Researcher: How does a nanobody grip a site where exposed hydrophobic helical side chains lie among charged ones? The target is a bacterial polymerase nucleotidyl transferase domain-containing protein.

Target: MLSLNIDRKSLEKICKDNQVEFLGVFGSVARGEDKPESDVDLLVRFAPDSRGGLFQLVIMESDLELLLGRKVDLLTEGFLSKYFRDEVVAEAKPIYVKTE

Starting nanobody: QVQLQESGGGLEQAGDSLRLSCAASGLTGSDVDSGWFRQAPGKEREFVAYISDDSSVTYYTNSVKGRFTISRDNAKNTVYLQMNSLKPEDTAVYYCAREAYYEGGYGYSSEDYWGQGTQVTVSS

Co-folded model of the target and the binder:
């Protein structure tokens, strides 16, 4: 169970506005090892028809920082080193999944 | 092939204003999402401001809201950053960036275009 206090309506709006298919927590927060000042590591996967790109990622990160009240590192699978990708994907705990 | 050139940096005192320009060449006919980043000594590059391809959307990092304004002139293929009420904390190399389209829609593109940077120094 994640220790984050998340306004679910705001989170869903951010994710829908950004065409997110999956958003998950990994790293210290996912392992329950975080401190109040720890960064929140988030893994995002966008829908195939999303434009994607640099500014979408940095703006969404900024919006999530405001929502969570903590610094956020927002990463895609493609940004992860191949040495860590499988581990991060396996560790990630979903906080948003697009419903189908 | 796109080349971005920043200009307008310099040494200012706290409270002064400065306008940065980012002129693009080699890119034909297309407005693209653009923005500014900055990197202070010993720190990672951080996002500053964004403007959409049609200028209808702007976004700023919290530390510059109300002081900085991003704008664009598509006829000159140039993006600007008006920096008012400068603080010593604004001291950094400022980079402009233009987004390359990333096929597949799965996040950032390694082919995004970056300028060489212009130094802004603000003394107290």
């Amino acid at each position: 169970m994640l220790s984050l206090n998340i306004d679910r309506k705001s989170l869903e709006k951010i994710c829908k506005d950004n065409q997110v298919e999956f958003l998950g927590v990994f790293g210290s927060v996912a392992r329950g090892e975080d401190k109040p000042e720890s960064d929140v590591d988030l893994l995002v996967r966008f829908a195939p028809d999303s434009r994607g790109g640099l500014f979408q990622l940095v703006i969404m990160e900024s919006d999530l920082e405001l929502l969570l009240g903590r610094k956020v590192d927002l990463l895609t699978e493609g940004f992860l080193s191949k040495y860590f990708r499988d581990e991060v994907v396996a560790e990630a705990k979903p906080i948003y999944v697009k419903t189908e | 092939q796109v080349q971005l050139q920043e200009s307008g940096g310099g040494l200012e005192q706290a409270g002064d204003s400065l306008r940065l320009s980012c002129a693009a060449s080699g890119l034909t006919g297309s407005d693209v999402d653009s923005g500014w980043f900055r990197q202070a000594p010993g720190k990672e590059r951080e996002f500053v401001a964004y403007i959409s391809d049609d200028s209808s959307v702007t976004y700023y990092t919290n530390s510059v809201k109300g002081r900085f304004t991003i704008s664009r002139d598509n006829a000159k293929n140039t993006v600007y950053l008006q920096m008012n009420s400068l603080k010593p904390e604004d001291t950094a190399v400022y980079y402009c960036a233009r987004e390359a389209y990333y096929e597949g829609g799965y996040g950032y593109s390694s082919e995004d275009y970056w300028g060489q940077g212009t130094q802004v120094t603000v003394s107290s």

Modeller: It has to cover the greasy surface while accommodating the charges. The binder's framework residues Phe37, Phe47 and Trp114 start against the patch formed by target Leu54, Phe55 and Val58. Numbering is sequential, not an antibody scheme. Every structure and binding outcome here comes from computation, not measurement.

Researcher: Is S34T with G35D, in CDR1, an improvement or a regression?

Modeller: A predicted regression. Both original residues graze target Phe55, and the variant finds no reliable binding position. A carboxylate beside that ring may be costly, but the two changes cannot be separated.

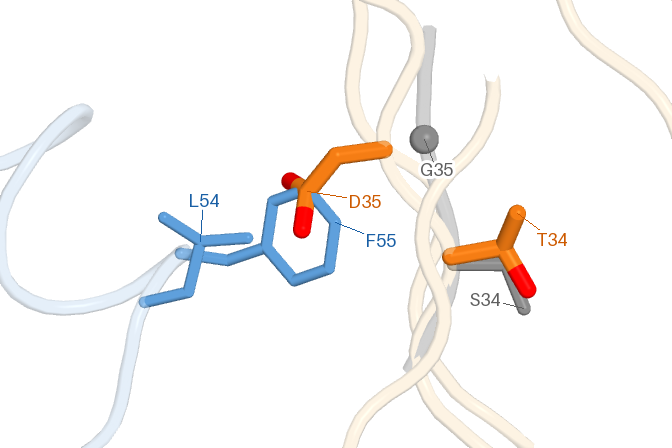
S34T and G35D overlaid on the earlier pose near target Leu54 and Phe55, with old side chains gray, new ones orange and target residues blue. Dashes in these pictures mark polar contacts in a single prediction; the discussion ignores those that don't recur across predictions.

Researcher: Estimate what Y59I in CDR2 does to binding.

Modeller: It likely impairs it. Binder Tyr59 lies against target Ile59 and Ser62 and hydrogen-bonds to Asp63. Isoleucine has neither ring nor hydroxyl, which may explain why its placement becomes uncertain.

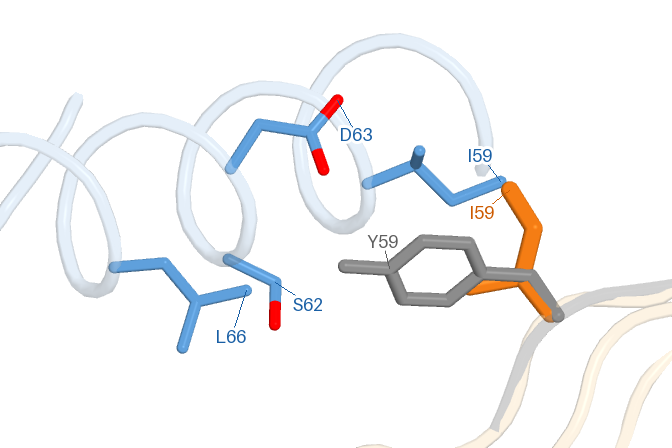
Y59I overlaid on the earlier pose, with target Ile59, Ser62, Asp63 and Leu66.

Researcher: Does D33E in CDR1 outperform the running best?

Modeller: Yes, in the prediction, and it is carried forward. Aspartate only brushes target Phe55, whereas glutamate rests against it, plausibly through its extra methylene. The binder also shifts, and its Glu99 gains a hydrogen bond to the Phe55 backbone.

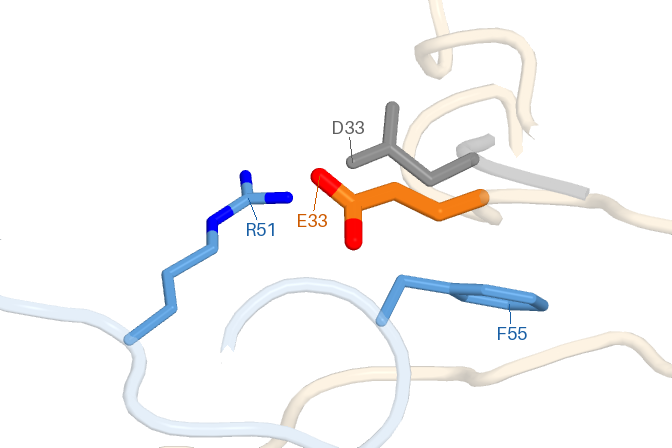
D33E beside target Arg51 and Phe55.

Researcher: My colleague thinks V57S in CDR2 with Y101F in CDR3 binds more poorly. Is that true?

Modeller: No, predicted binding is stronger, and both changes stay. Position 57 has no lasting contact either way. Phe101 keeps tyrosine's contacts with target Arg51 and Gly53 and adds Gly52, though binder Glu99 loses its bond to Phe55. Dropping the hydroxyl may let the ring settle against this loop, but neither change is tested alone.

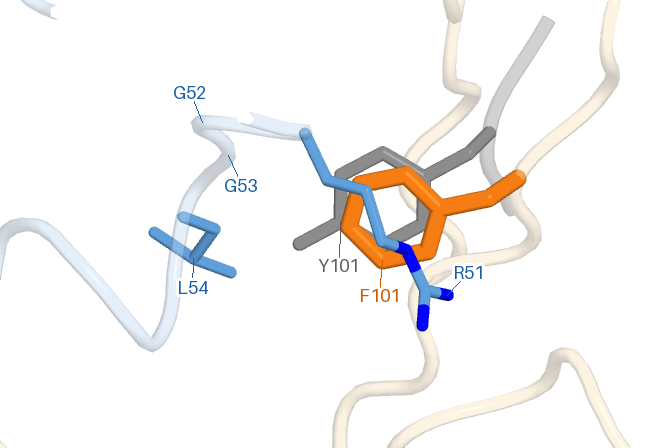
Y101F with target Arg51, Gly52, Gly53 and Leu54.

Researcher: After S52N in CDR2 and D112N in CDR3, how well does it bind?

Modeller: Probably better, making this the running best. Position 52 stays off the target, while 112 still touches target Leu54, where a neutral amide may suit better than a charge. Binder Glu33 gains a salt bridge with Arg51, and Phe47 reaches Phe55. Binder Asn62 leaves Leu66, and Phe101 leaves Gly52. Either change could be responsible.

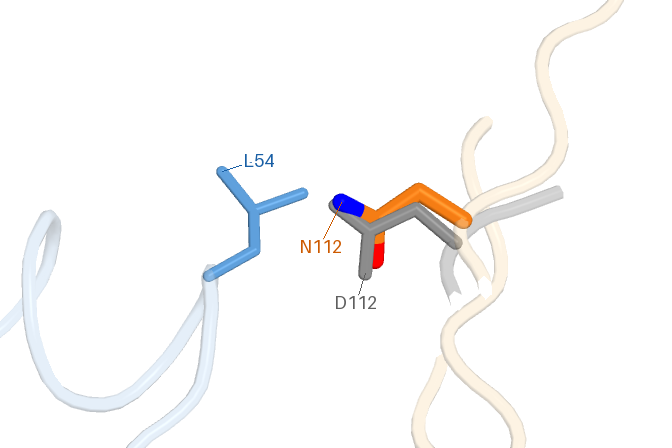
D112N beside target Leu54.

Researcher: Is G104I with Y106G, in CDR3, a step forward or back?

Modeller: Neither; it is predicted on par and is not kept. Neither position holds a persistent target contact, before or after.

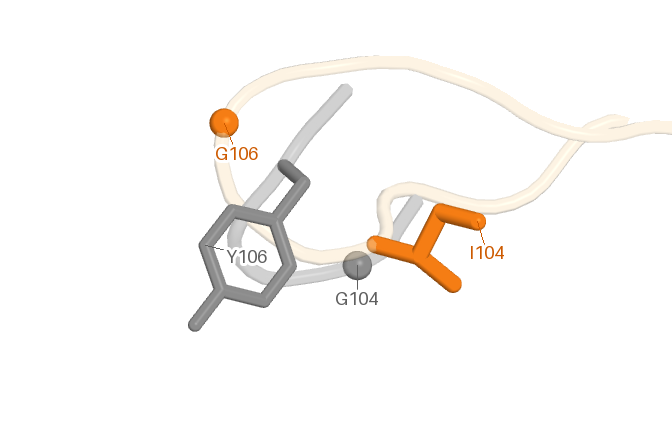
G104I and Y106G, with no target residue close enough to draw.

Researcher: What is your estimate for A97W, at the base of CDR3?

Modeller: It likely impairs binding severely. Alanine just skims target Phe55. Tryptophan reaches Leu54, but binder Glu33 and Phe37 lose Phe55, and Phe47 loses target Ile59. Although binder Tyr59 picks up Phe55, the bulky indole seems to disrupt a close fit.

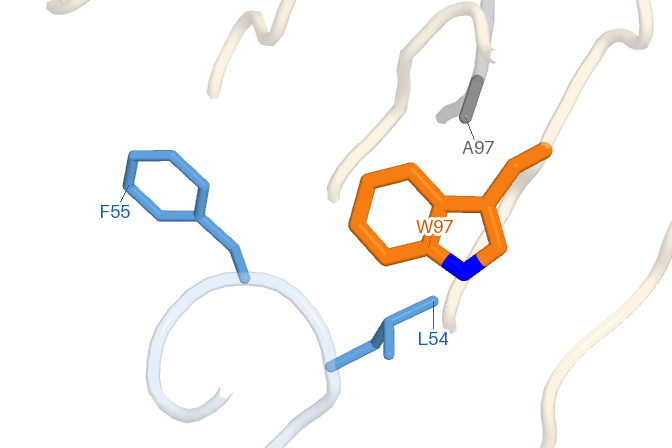
A97W with target Leu54 and Phe55.

Researcher: Does Y59P beat the running best?

Modeller: No, it is predicted to underperform. Binder Tyr59 now hydrogen-bonds to target Ser62 and Asp63. Proline cannot, and touches only target Ile59, while binder Phe47 loses Phe55.

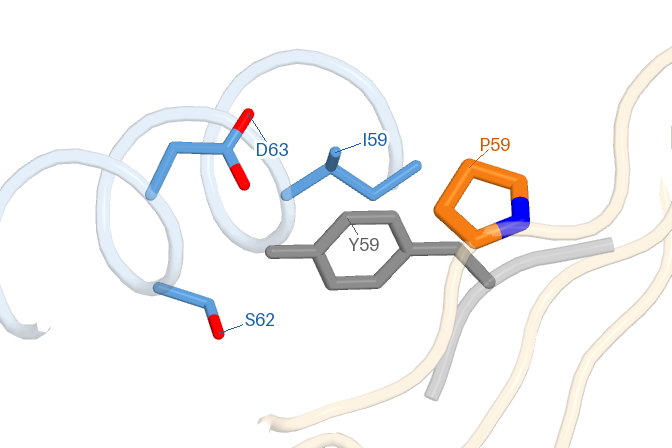
Y59P with target Ile59, Ser62 and Asp63.

Researcher: My colleague expects G35E with Y59L to bind more poorly. Do you agree?

Modeller: Yes, the predicted loss is large, and no dependable pose emerges. Glutamate brings bulk and charge near target Phe55, while leucine cannot make tyrosine's hydrogen bonds. Either could contribute.

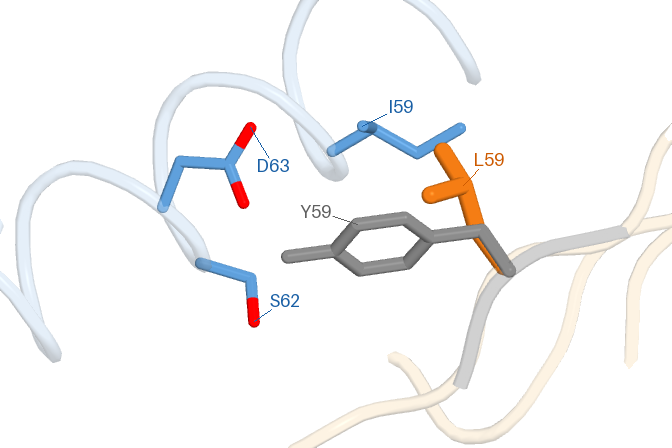
Y59L overlaid on the earlier pose, with target Ile59, Ser62 and Asp63.

Researcher: How well does it bind after D31Q and E33V in CDR1?

Modeller: Probably less well. Both acids form salt bridges with target Arg51. Gln31 hardly reaches the arginine, and Val33 keeps only the Phe55 contact. Binder Ala97 gains contact with Phe55, apparently too little to replace the charge pairing.

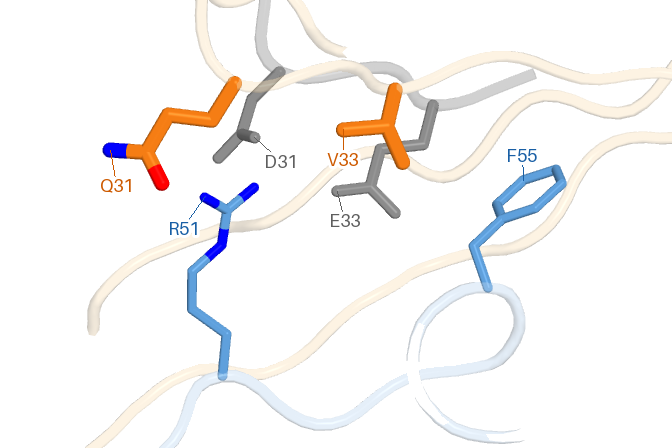
D31Q and E33V with target Arg51 and Phe55.

Researcher: Is Y106G alone an improvement or a regression?

Modeller: Neither; predicted binding is level, so tyrosine stays. It has no stable target contact in the running best, which suggests its ring contributes little.

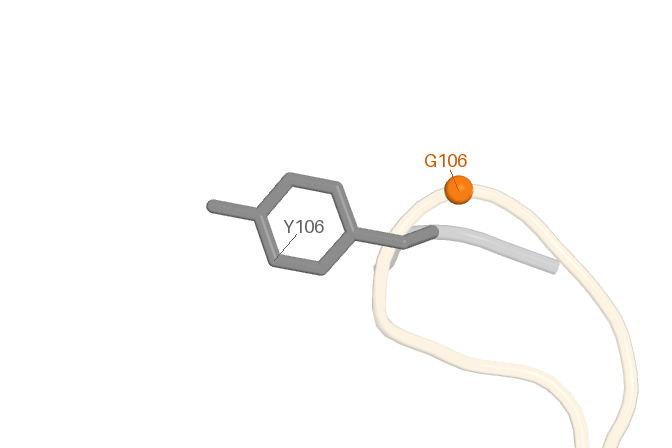
Y106G, with no target residue close enough to draw.

Researcher: Estimate the effect of E33D with N52S.

Modeller: These reversions likely impair binding. Asp33 touches target Phe55 but loses the Arg51 salt bridge, perhaps for lack of reach. Position 52 remains out of contact, and binder Phe101 trades target Gly53 for Gly52. The result agrees with the earlier preference for glutamate, though N52S may matter too.

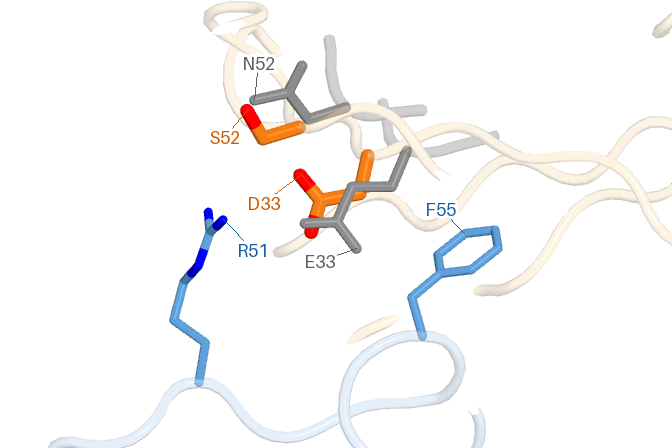
E33D and N52S with target Arg51 and Phe55.

Researcher: Does D31A with Y59M outperform the running best?

Modeller: No, it falls far behind in the prediction. Alanine gives up the salt bridge to target Arg51, and methionine retains target Ile59 but loses Ser62 and Asp63. Binder Phe47 also loses Phe55. Binder Asp53 pairs with Arg51, apparently without making up the deficit.

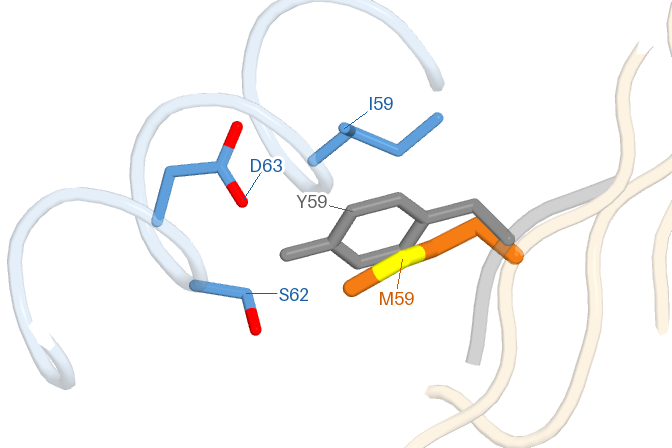
Y59M with target Ile59, Ser62 and Asp63.

Researcher: Is my colleague right that E99Q with F101D, in CDR3, weakens binding?

Modeller: Yes, the modelled drop is steep. Gln99 keeps glutamate's hydrogen bond to the target Leu54 backbone but loses its packing there. Asp101 pairs with Arg51, giving up the ring's contacts with Arg51 and Gly53. Meanwhile binder Asp31 loses its salt bridge and Phe47 loses Phe55. The new acid may merely displace an existing partner.

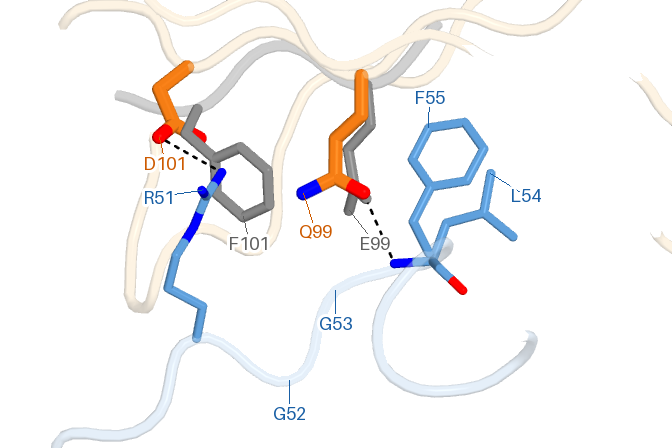
E99Q and F101D with target Arg51, Gly53, Leu54 and Phe55.

Researcher: How does it bind after S55G in CDR2?

Modeller: Probably about as well, and the running best stands. Neither serine nor glycine here engages the target consistently.

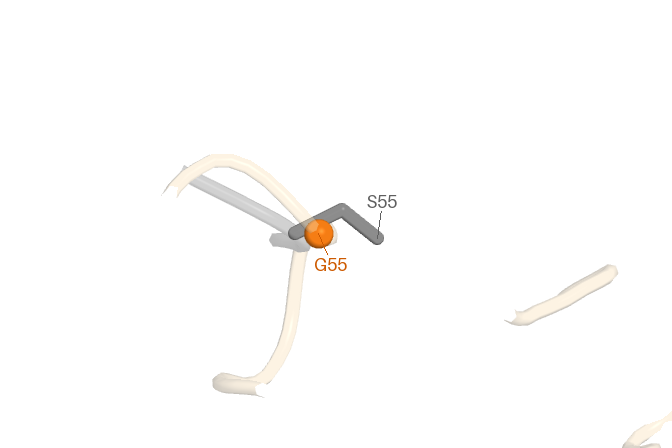
S55G, with no target residue close enough to draw.

Researcher: Is G35F with A97V an improvement or a regression?

Modeller: A large predicted regression. Both small residues lightly touch target Phe55. Phe35 presses against Leu54 and Phe55, while Val97 grazes Leu54. The binder shifts: its Tyr59 gains Phe55, but Glu33 loses it, and Phe37 loses both Phe55 and Val58. Even hydrophobic bulk seems to crowd this pocket.

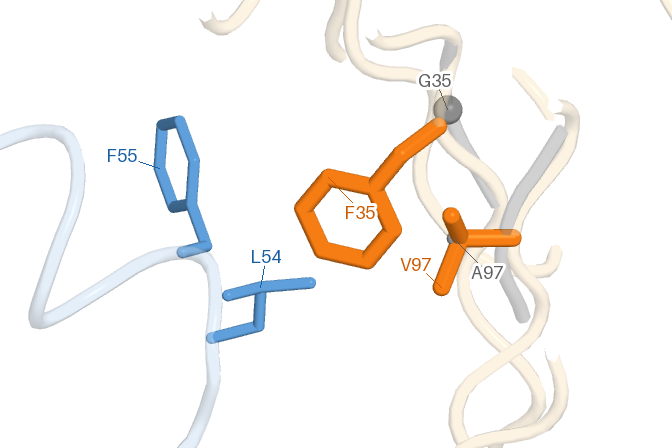
G35F and A97V with target Leu54 and Phe55, the old binder overlaid on the new pose.

Researcher: What would you estimate for G29S in CDR1?

Modeller: It likely maintains binding and is not adopted. Neither residue makes sustained contact with the target.

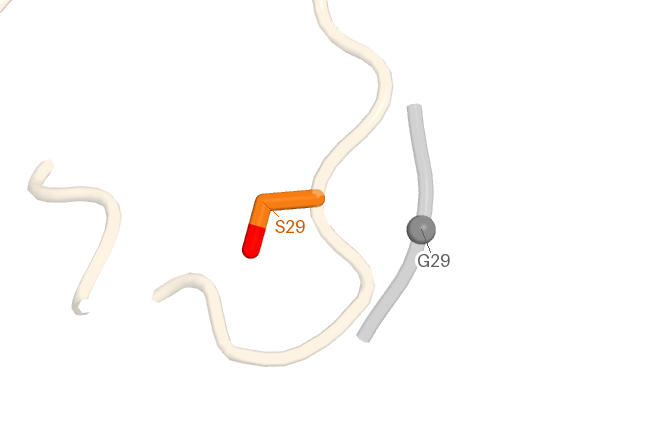
G29S, with no target residue close enough to draw.

Researcher: Which design is best overall?

Modeller: The one carrying D33E, S52N, V57S, Y101F and D112N. Its predicted binding is far better than the start's, with moderate confidence in the interface.

Final nanobody: QVQLQESGGGLEQAGDSLRLSCAASGLTGSDVESGWFRQAPGKEREFVAYINDDSSSTYYTNSVKGRFTISRDNAKNTVYLQMNSLKPEDTAVYYCAREAFYEGGYGYSSENYWGQGTQVTVSS

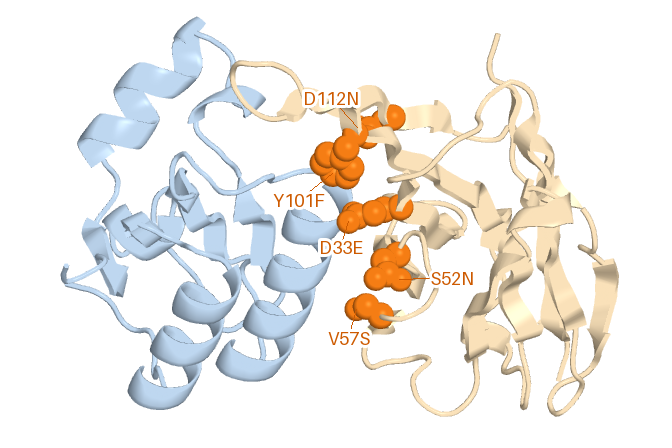
The final complex, target pale blue and binder pale orange, with side chains that differ from the start as orange spheres.

Researcher: What does this target want from a binder?

Modeller: The predictions favor an aromatic cover, with binder Phe37, Phe47, Tyr50 and Trp114 over target Leu54, Phe55, Val58 and Ile59. At one edge, they favor acidic binder Asp31 and the longer Glu33 facing target Arg51. Binder Phe101 lies along that loop, Glu99 bonds to the target Leu54 backbone, and neutral Asn112 sits beside Leu54, though their individual contributions are unresolved. At the other edge, binder Tyr59 supplies a ring and a hydroxyl for target Ile59, Ser62 and Asp63.

They disfavor nonpolar replacements for that tyrosine, removing the CDR1 acids, and enlarging binder Gly35 or Ala97, which seem to leave room for target Phe55. The changes at binder positions 29, 55, 104 and 106, which lack stable contacts, make little predicted difference.